Changing a nanobody against a bacterial ASCH domain-containing protein

Target, an ASCH domain-containing protein from bacteria: MKQATSPSVWWFEKNKEELPKVGDIAIVTDWNGNPKAIIRTTKVEIVKYKDITPEYAQLEGEGNKTLEYWKKVHWDYYTEEMNKFGEKPNEEMKIVCEYFETIW

Starting nanobody, numbered sequentially along the chain: QVQLVESGGGLVQAGGSLRLSCAASGSIANANRPGWYRQAPGKQRELVAAIDRDLILRYADSVKGRFTLSRDNAKNTVYLQMNSLKPEDTAVYYCNVQSSGNYWGQGTQVTVSS

A model of the two together, with the target as the first chain:
């Protein structure tokens, strides 16, 4: 079960949005936006991309749950976001590790 | 190359409802964080509701329980159902989609009278 999400600090800075906070409530949806679950943020950590651990990758639960898969998917994701501003990801970039629990 | 066209705004009395639509000229199925933002005069733009690529839907605290974000990927359209409208909801509402670029609509005015 997916228990974390990993947006970049760069995204929040570019969009002038506040970082997630412990206690925030959000809804997991299907592709059409229909609610499937309710989650609550339990922890937020700022971690450099290069310092993401295999344990975190498994907790986030993407693909085969390996760090190698996590890094490939997230590098591609950050590249797509940043390229529209003429920027590139790098190993030192800060990642928001937002942990959550399902409450409904 | 994606264009967004908002519709559905207007003048409504407090307690009323409006449904905003954002039609995209291209696919939004893999869009990063399709959603709605709003900006009242003299204030900063704020998130109203958005769905990220992990399918996590977030609402601003001020609209939880009253507004519902949805999308129809076959029609490349994102919706915002706004119920129990309050004068504080008065703002220009902007659709935003990030796919091959960061795309914003031109905005639709929502005015809620007391």
């Amino acid at each position: 079960m997916k228990q974390a999400t990993s947006p970049s600090v760069w995204w929040f800075e570019k969009n002038k949005e506040e970082l997630p906070k412990v206690g925030d409530i959000a809804i997991v949806t299907d592709w059409n936006g229909n609610p499937k679950a309710i989650i609550r943020t339990t922890k937020v950590e700022i971690v450099k991309y290069k310092d993401i651990t295999p344990e975190y990758a498994q907790l986030e639960g993407e693909g085969n749950k390996t760090l190698e898969y996590w890094k490939k998917v997230h590098w591609d994701y950050y590249t797509e976001e940043m390229n529209k501003f003429g920027e590139k990801p790098n190993e030192e970039m800060k990642i928001v590790c937002e942990y959550f629990e399902t409450i409904w | 190359q994606v264009q967004l066209v908002e519709s559905g705004g207007g003048l409504v009395q407090a307690g009323g409802s409006l449904r905003l639509s954002c039609a995209a000229s291209g696919s939004i199925a893999n869009a990063n964080r399709p959603g709605w933002y709003r900006q009242a005069p003299g204030k900063q733009r704020e998130l109203v509701a958005a769905i990220d690529r992990d399918l996590i839907l977030r609402y601003a605290d001020s609209v939880k329980g009253r507004f519902t974000l949805s999308r129809d990927n076959a029609k490349n359209t994102v919706y915002l159902q706004m119920n129990s409208l309050k004068p504080e909801d008065t703002a220009v509402y902007y659709c935003n989609v990030q796919s091959s670029g960061n795309y914003w609509g031109q905005g639709t005015q929502v005015t809620v009278s007391s």

The structures and all effects on binding described here came from computation, not experiment.

1. D52E and L55T, both in CDR2, scored far below the starting design. Binder L55 had hydrogen-bonded through its backbone to target T29 and packed against T29, D30 and W31, whereas D52 had no steady contact. The mutant could not be placed confidently on the target. A short, β-branched threonine may cover that patch poorly, but the two changes were not tested separately.

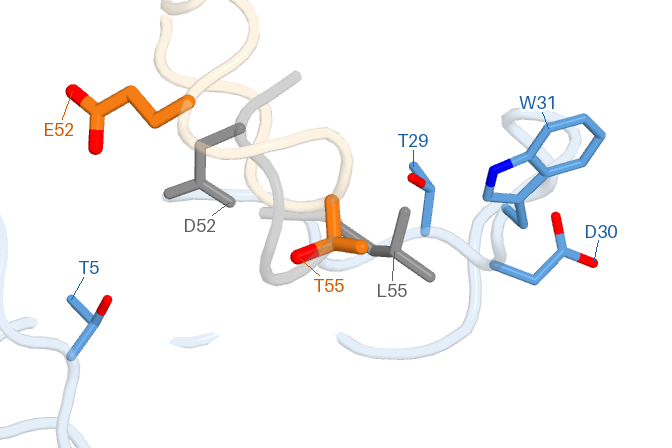
L55T and D52E near target T5, T29, D30 and W31, with old side chains in gray, new ones in orange and target residues in blue. Here and below, any dashes link polar atoms that lie close in one sampled model; the text follows the consensus of the predictions, so the two can differ.

2. D52I with R58G brought a large predicted loss. Binder R58 had rested on target A26 and formed a salt bridge with E98. Glycine can do neither and makes the backbone more flexible, which may explain the lack of a reliable pose, although the isoleucine could also have contributed.

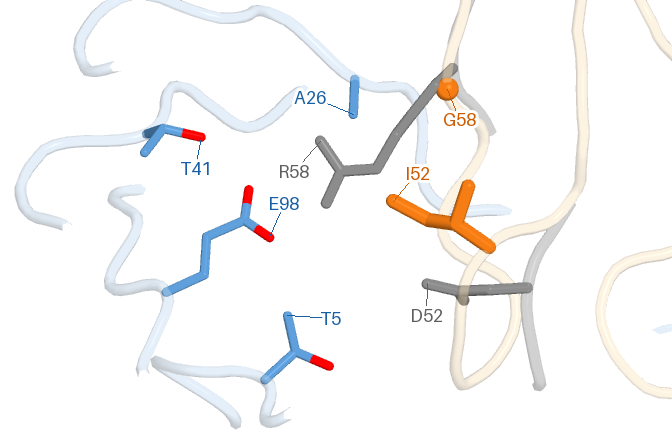
R58G and D52I with target T5, A26, T41 and E98.

3. With D54I alone, predicted binding was weaker. Binder D54 had made a salt bridge to target K2 and a hydrogen bond to T5, while lying near the like charges of E60 and E62. Isoleucine removed that charge yet gave no dependable pose, suggesting that the aspartate's polar bonds were worth more than any repulsion cost.

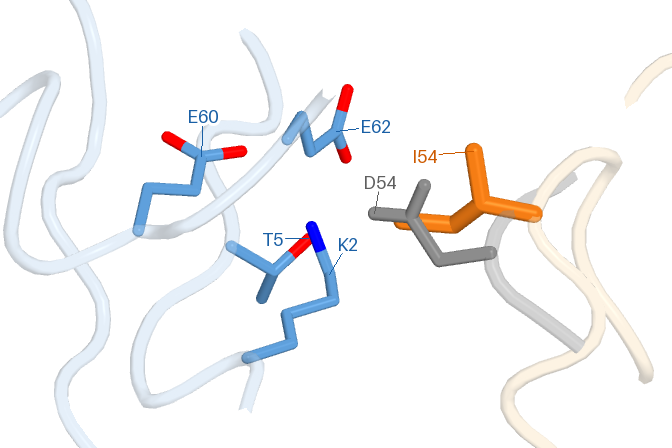
D54I among target K2, T5, E60 and E62.

4. R33H, in CDR1, scored level with the starting design, which remained the working design. The arginine had packed on target W11 and paired with E17; in a shifted pose, the histidine lay against Y77 instead. Binder L47 gained contact with target W11 and N15, and binder R53 a salt bridge to E62, while binder Y37, I56 and R58 each lost a contact. These exchanges apparently balanced out.

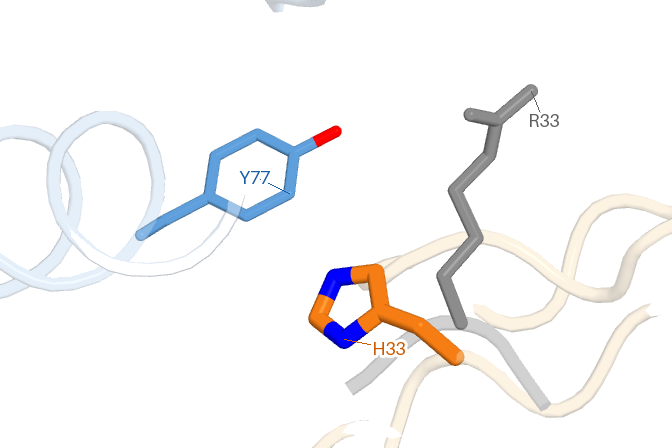
R33H beside target Y77, with the old binder laid onto the new pose.

5. Combining R33H, D54N and L57Y made predicted binding much weaker. Binder L57 had paired backbone to backbone with target I27 and packed on I27 and T29, along a target strand. No convincing pose emerged. Since R33H alone had been neutral, suspicion fell on tyrosine's bulk at 57 or the missing charge at 54.

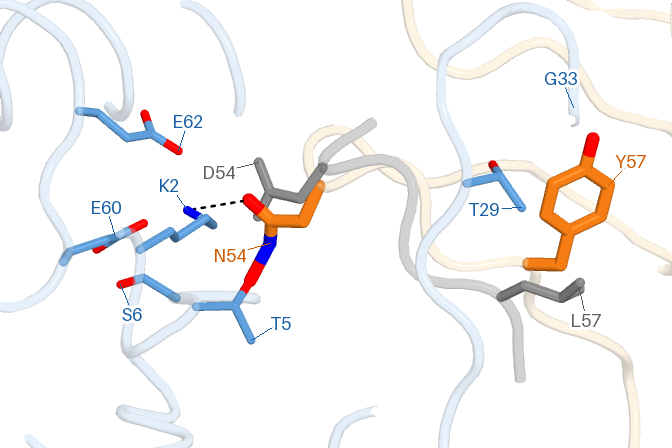
D54N and L57Y with target K2, T5, T29, E60 and E62.

6. The mutant carrying D54N, L55W and I56M scored far below the working design. Binder I56 had sat against target T5, I39 and F100, a largely hydrophobic site suited to a compact aliphatic side chain. With three consecutive interface residues altered, the pose became uncertain, and no single change could be blamed.

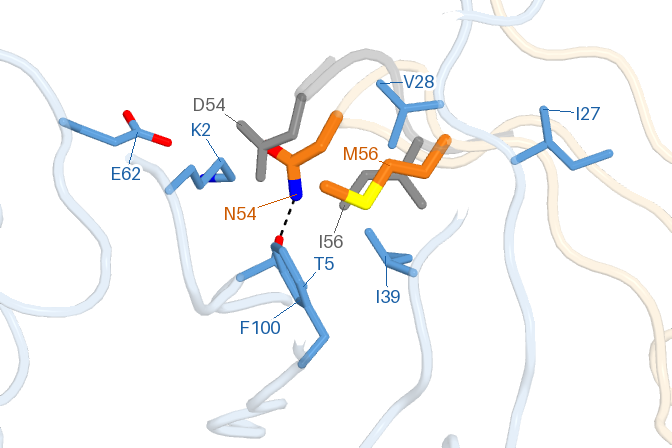
I56M and D54N with target K2, T5, I39 and F100.

7. A29G and N30A in CDR1, together with L55Y, left predicted binding essentially unchanged and were not kept. The CDR1 positions had little contact before or after. Binder Y55 retained the backbone bonds to target T29 and packed on W31, though no longer on T29 or D30. Binder Q98 gained a hydrogen bond to target N15, and some packing was lost elsewhere. An aromatic ring thus seemed tolerable at 55.

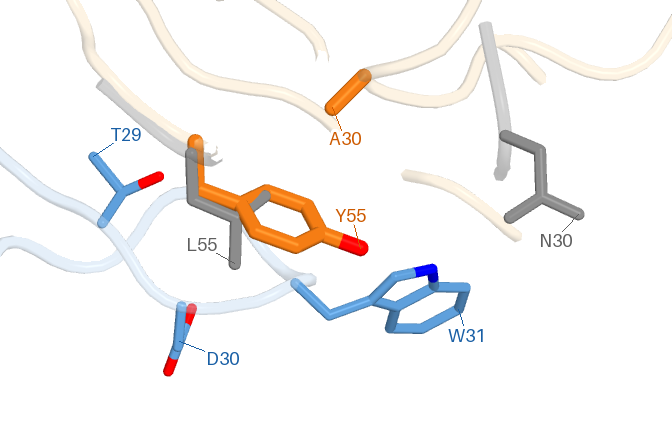
L55Y and N30A near target T29, D30 and W31.

8. N96R and S99P, in CDR3, produced a predicted gain, and this mutant became the working design. Neither original residue had held a steady contact. The longer arginine reached target N15 with a hydrogen bond, and the proline packed on W11 in the same helical region. Together these plausibly outweighed the loss of binder R58's packing on target A26, binder R71's bond to target W31 and one of binder L55's bonds to target T29.

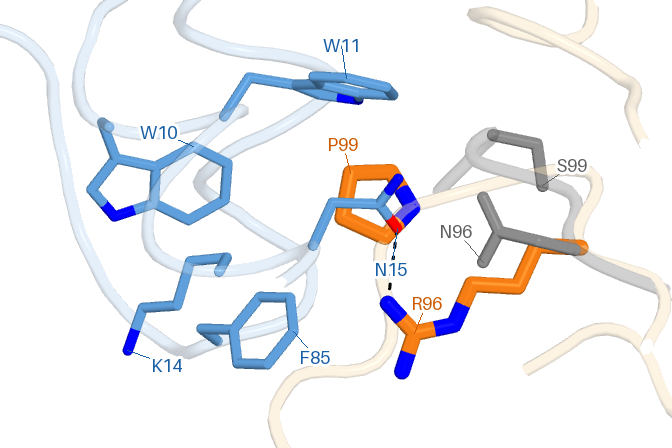
S99P and N96R near target W11, N15 and F85, with the old binder laid onto the new pose.

9. R33H, P34L and R53Y together scored above the working design, and all three were carried forward. Binder Y53 packed on target Y77, as the arginine had, and added hydrogen bonds to T5 and the backbone of S6. Binder H33 stayed on target W11 without the salt bridge to E17, and L34 had no steady contact. Binder L55 regained its bond to target T29 and binder R71 settled on target N32 and G33, while binder P99 left W11. Tyrosine's pairing of a ring with a hydroxyl is an attractive explanation, but it was not tested alone.

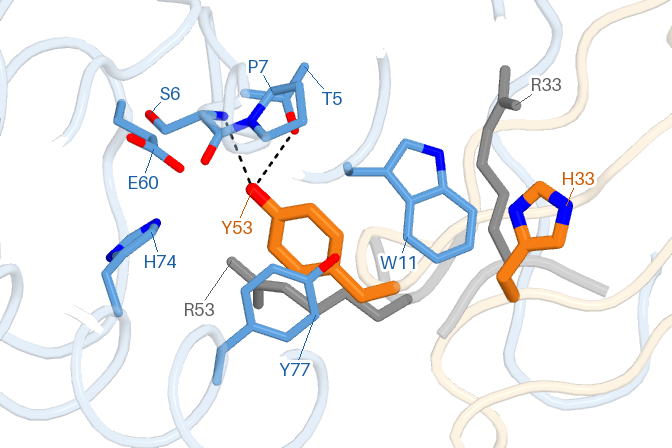
R53Y and R33H with target T5, S6, W11 and Y77.

10. D54G caused a large predicted loss. Without a side chain, this position could no longer offer a carboxylate to target K2 and T5, and the binder had no trustworthy pose. Neither a hydrophobic residue nor the smallest one had stood in for aspartate, which pointed again to its polar bonds.

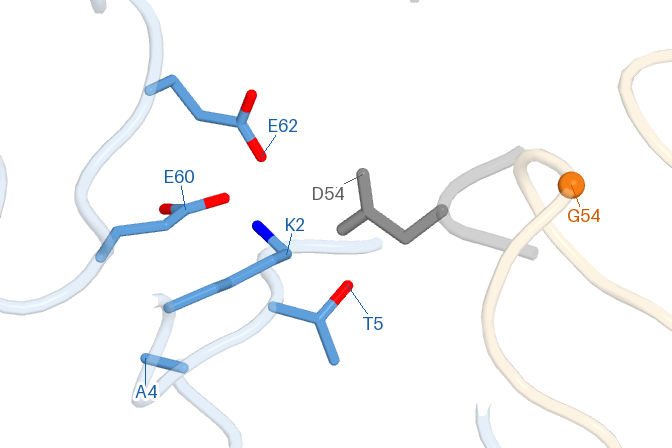
D54G near target K2, T5, E60 and E62, with the mutant laid onto the earlier design's pose.

11. Predicted binding was much weaker with L55Q and R58K. Binder K58 preserved the salt bridge to target E98 and added packing on A26. Binder Q55 kept the backbone bonds to target T29 but lost all of leucine's packing on T29, D30 and W31. The polar glutamine was therefore the likelier cause, implying that backbone bonds were not enough here.

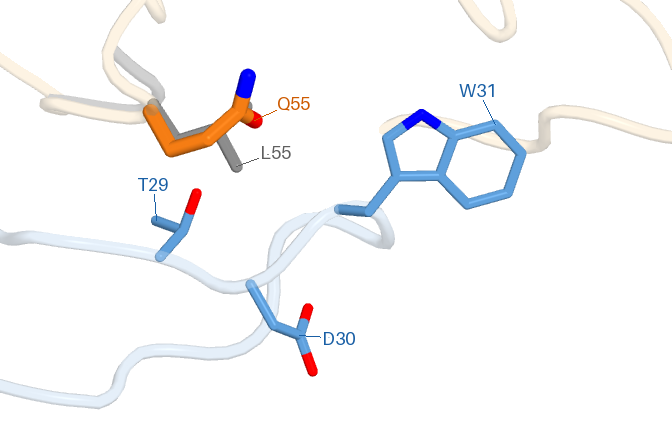
L55Q beside target T29, D30 and W31.

12. H33F plus L57K scored far below the working design. Binder H33 had lain on target W11, and L57 on I27 and T29; the mutant could not be positioned with confidence. Lysine would bring a charge against the hydrophobic I27, probably a poor match, though a role for the phenylalanine could not be excluded.

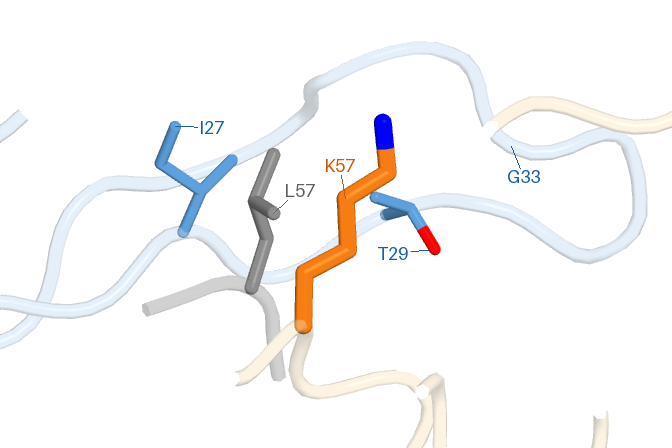
L57K with target I27, T29 and G33.

13. N32D, L57I and N102D amounted to a predicted loss. Binder D32, in CDR1, stayed on target Y77 and gained a salt bridge to K84, but put its negative charge near E80. Binder D102, in CDR3, packed on target F85. Binder I57 kept its backbone pairing with target I27 yet lost its packing there, and binder Y37, I56 and P99 also lost packing. Repulsion, isoleucine's different branching, or both may have outweighed the new contacts.

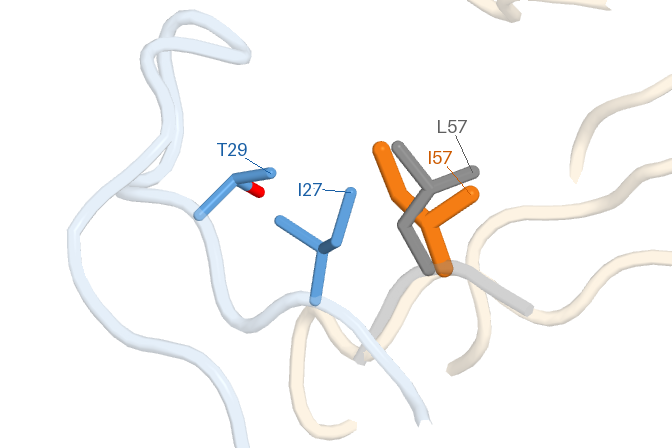
L57I against target I27 and T29.

14. Y53L with Q98M weakened predicted binding. Binder L53 still packed on target Y77 but, having no hydroxyl, gave up the bonds to T5 and S6. In CDR3, Q98 had packed on target W11, whereas methionine only grazed E81 and F85. Binder framework residues R71 and N73 also lost their hold on the target's W31–G33 loop, while binder R58 regained target A26. Either change could have been responsible.

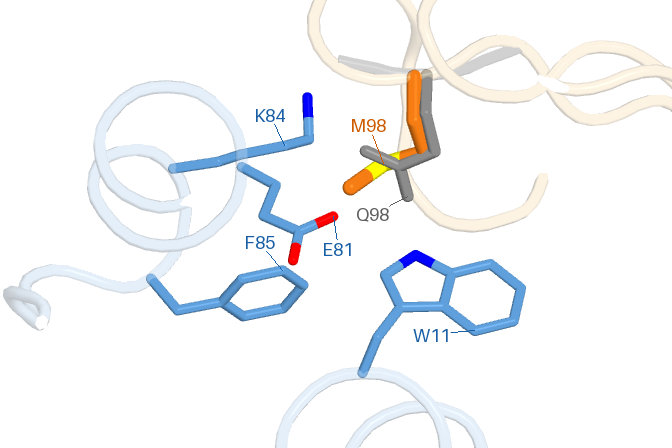
Q98M with target W11, E81, K84 and F85.

15. The single CDR3 change S100N scored above the working design and was kept. Neither serine nor asparagine made steady contact with the target, and the only difference elsewhere was that binder P99 stopped packing on target E80. The contacts did not explain this gain.

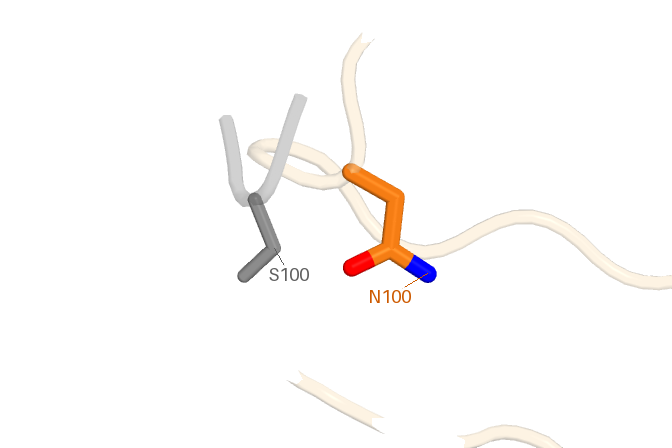
S100N, with no target residue close enough to be drawn.

16. A large predicted loss followed N32T and L57M. Binder T32 remained on target Y77 but lacked the hydrogen bond that asparagine had made to E80. Binder M57 reproduced leucine's contacts with target I27 and T29, and binder L55 gained packing on T29. The missing bond or methionine's flexibility may have mattered, but such modest differences hardly accounted for the size of the loss.

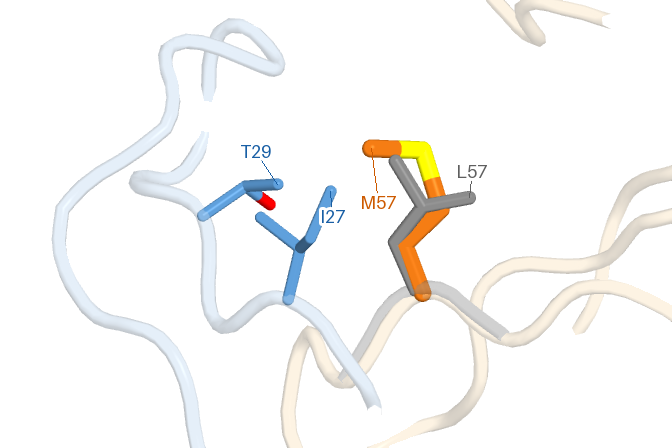
L57M against target I27 and T29.

17. L57S on its own made predicted binding far weaker, and no reliable pose was found. Serine could in principle keep the backbone pairing with target I27, but it is too small and polar to replace leucine's packing on I27 and T29. This isolated change suggested that the side chain itself was important.

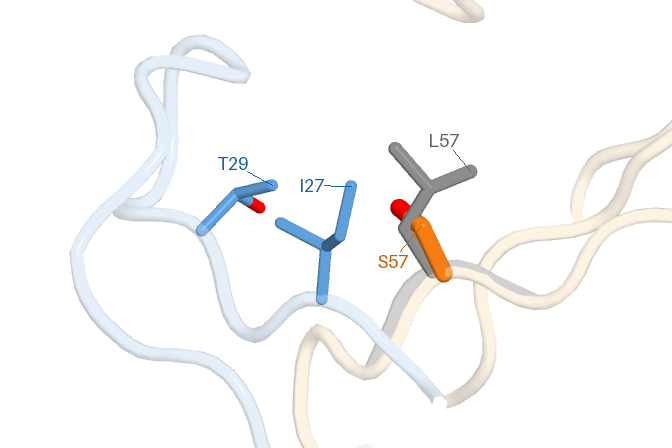
L57S beside target I27 and T29.

18. L55T, R58D and G101N scored far below the working design. Binder L55 had bonded to target T29 and packed on D30, R58 had paired with E98, and G101 in CDR3 had only brushed K84 and F85. The pose was uncertain, but aspartate at 58 would be expected to repel E98, and threonine at 55 had also featured in the large loss of mutant 1.

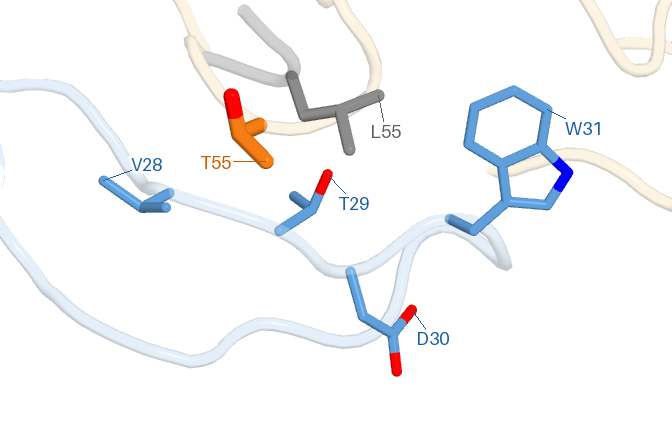
L55T near target T29, D30 and W31, with the mutant laid onto the earlier design's pose.

The best design was mutant 15, which carried R33H, P34L, R53Y, N96R, S99P and S100N. It scored far above the starting design and had a confidently predicted interface.

Final sequence: QVQLVESGGGLVQAGGSLRLSCAASGSIANANHLGWYRQAPGKQRELVAAIDYDLILRYADSVKGRFTLSRDNAKNTVYLQMNSLKPEDTAVYYCRVQPNGNYWGQGTQVTVSS

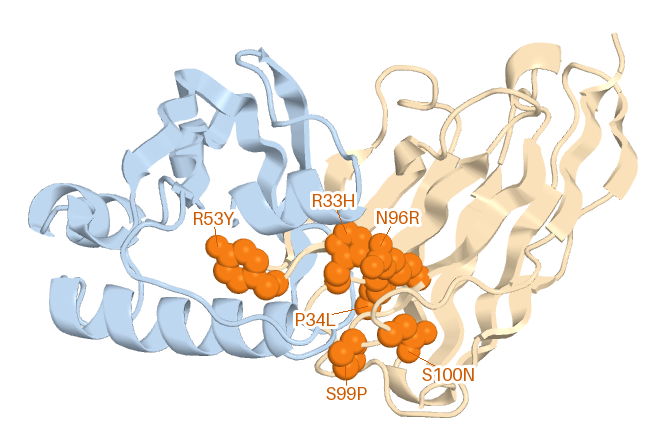
The final complex, with the target in pale blue, the binder in pale orange and side chains that differ from the start as orange spheres.

Against this target, the predictions favor a CDR2 whose backbone pairs with the I27–T29 strand, with binder residues 54 to 58 left as they began. The firmest evidence, from single changes, supports aspartate at 54 for target K2 and T5, and leucine at 57 for target I27 and T29. Combined changes suggest a leucine or tyrosine at 55 to pack near target D30 and W31, isoleucine at 56 for target I39 and F100, and a positive charge at 58 for target E98.

Around that core, the predictions favor tyrosine at binder 53, which packs on target Y77 while bonding to T5 and S6, and asparagine at binder 32 for target Y77 and E80. Binder H33, Y37 and R96 engage target W11, E17 and N15 respectively, and binder R71 and N73 hold the target's W31–G33 loop. In CDR3, arginine at 96 and proline at 99 were favored as a pair, and asparagine at 100 for reasons the contacts did not reveal.

The changes to avoid, on these predictions, are removing the carboxylate at binder 54 or replacing leucine at 57, where even isoleucine and methionine appeared only in lower-scoring mutants. Threonine or glutamine at 55, loss of the positive charge at 58 and an acid at 32 also look unfavorable, although each was tried only alongside other changes.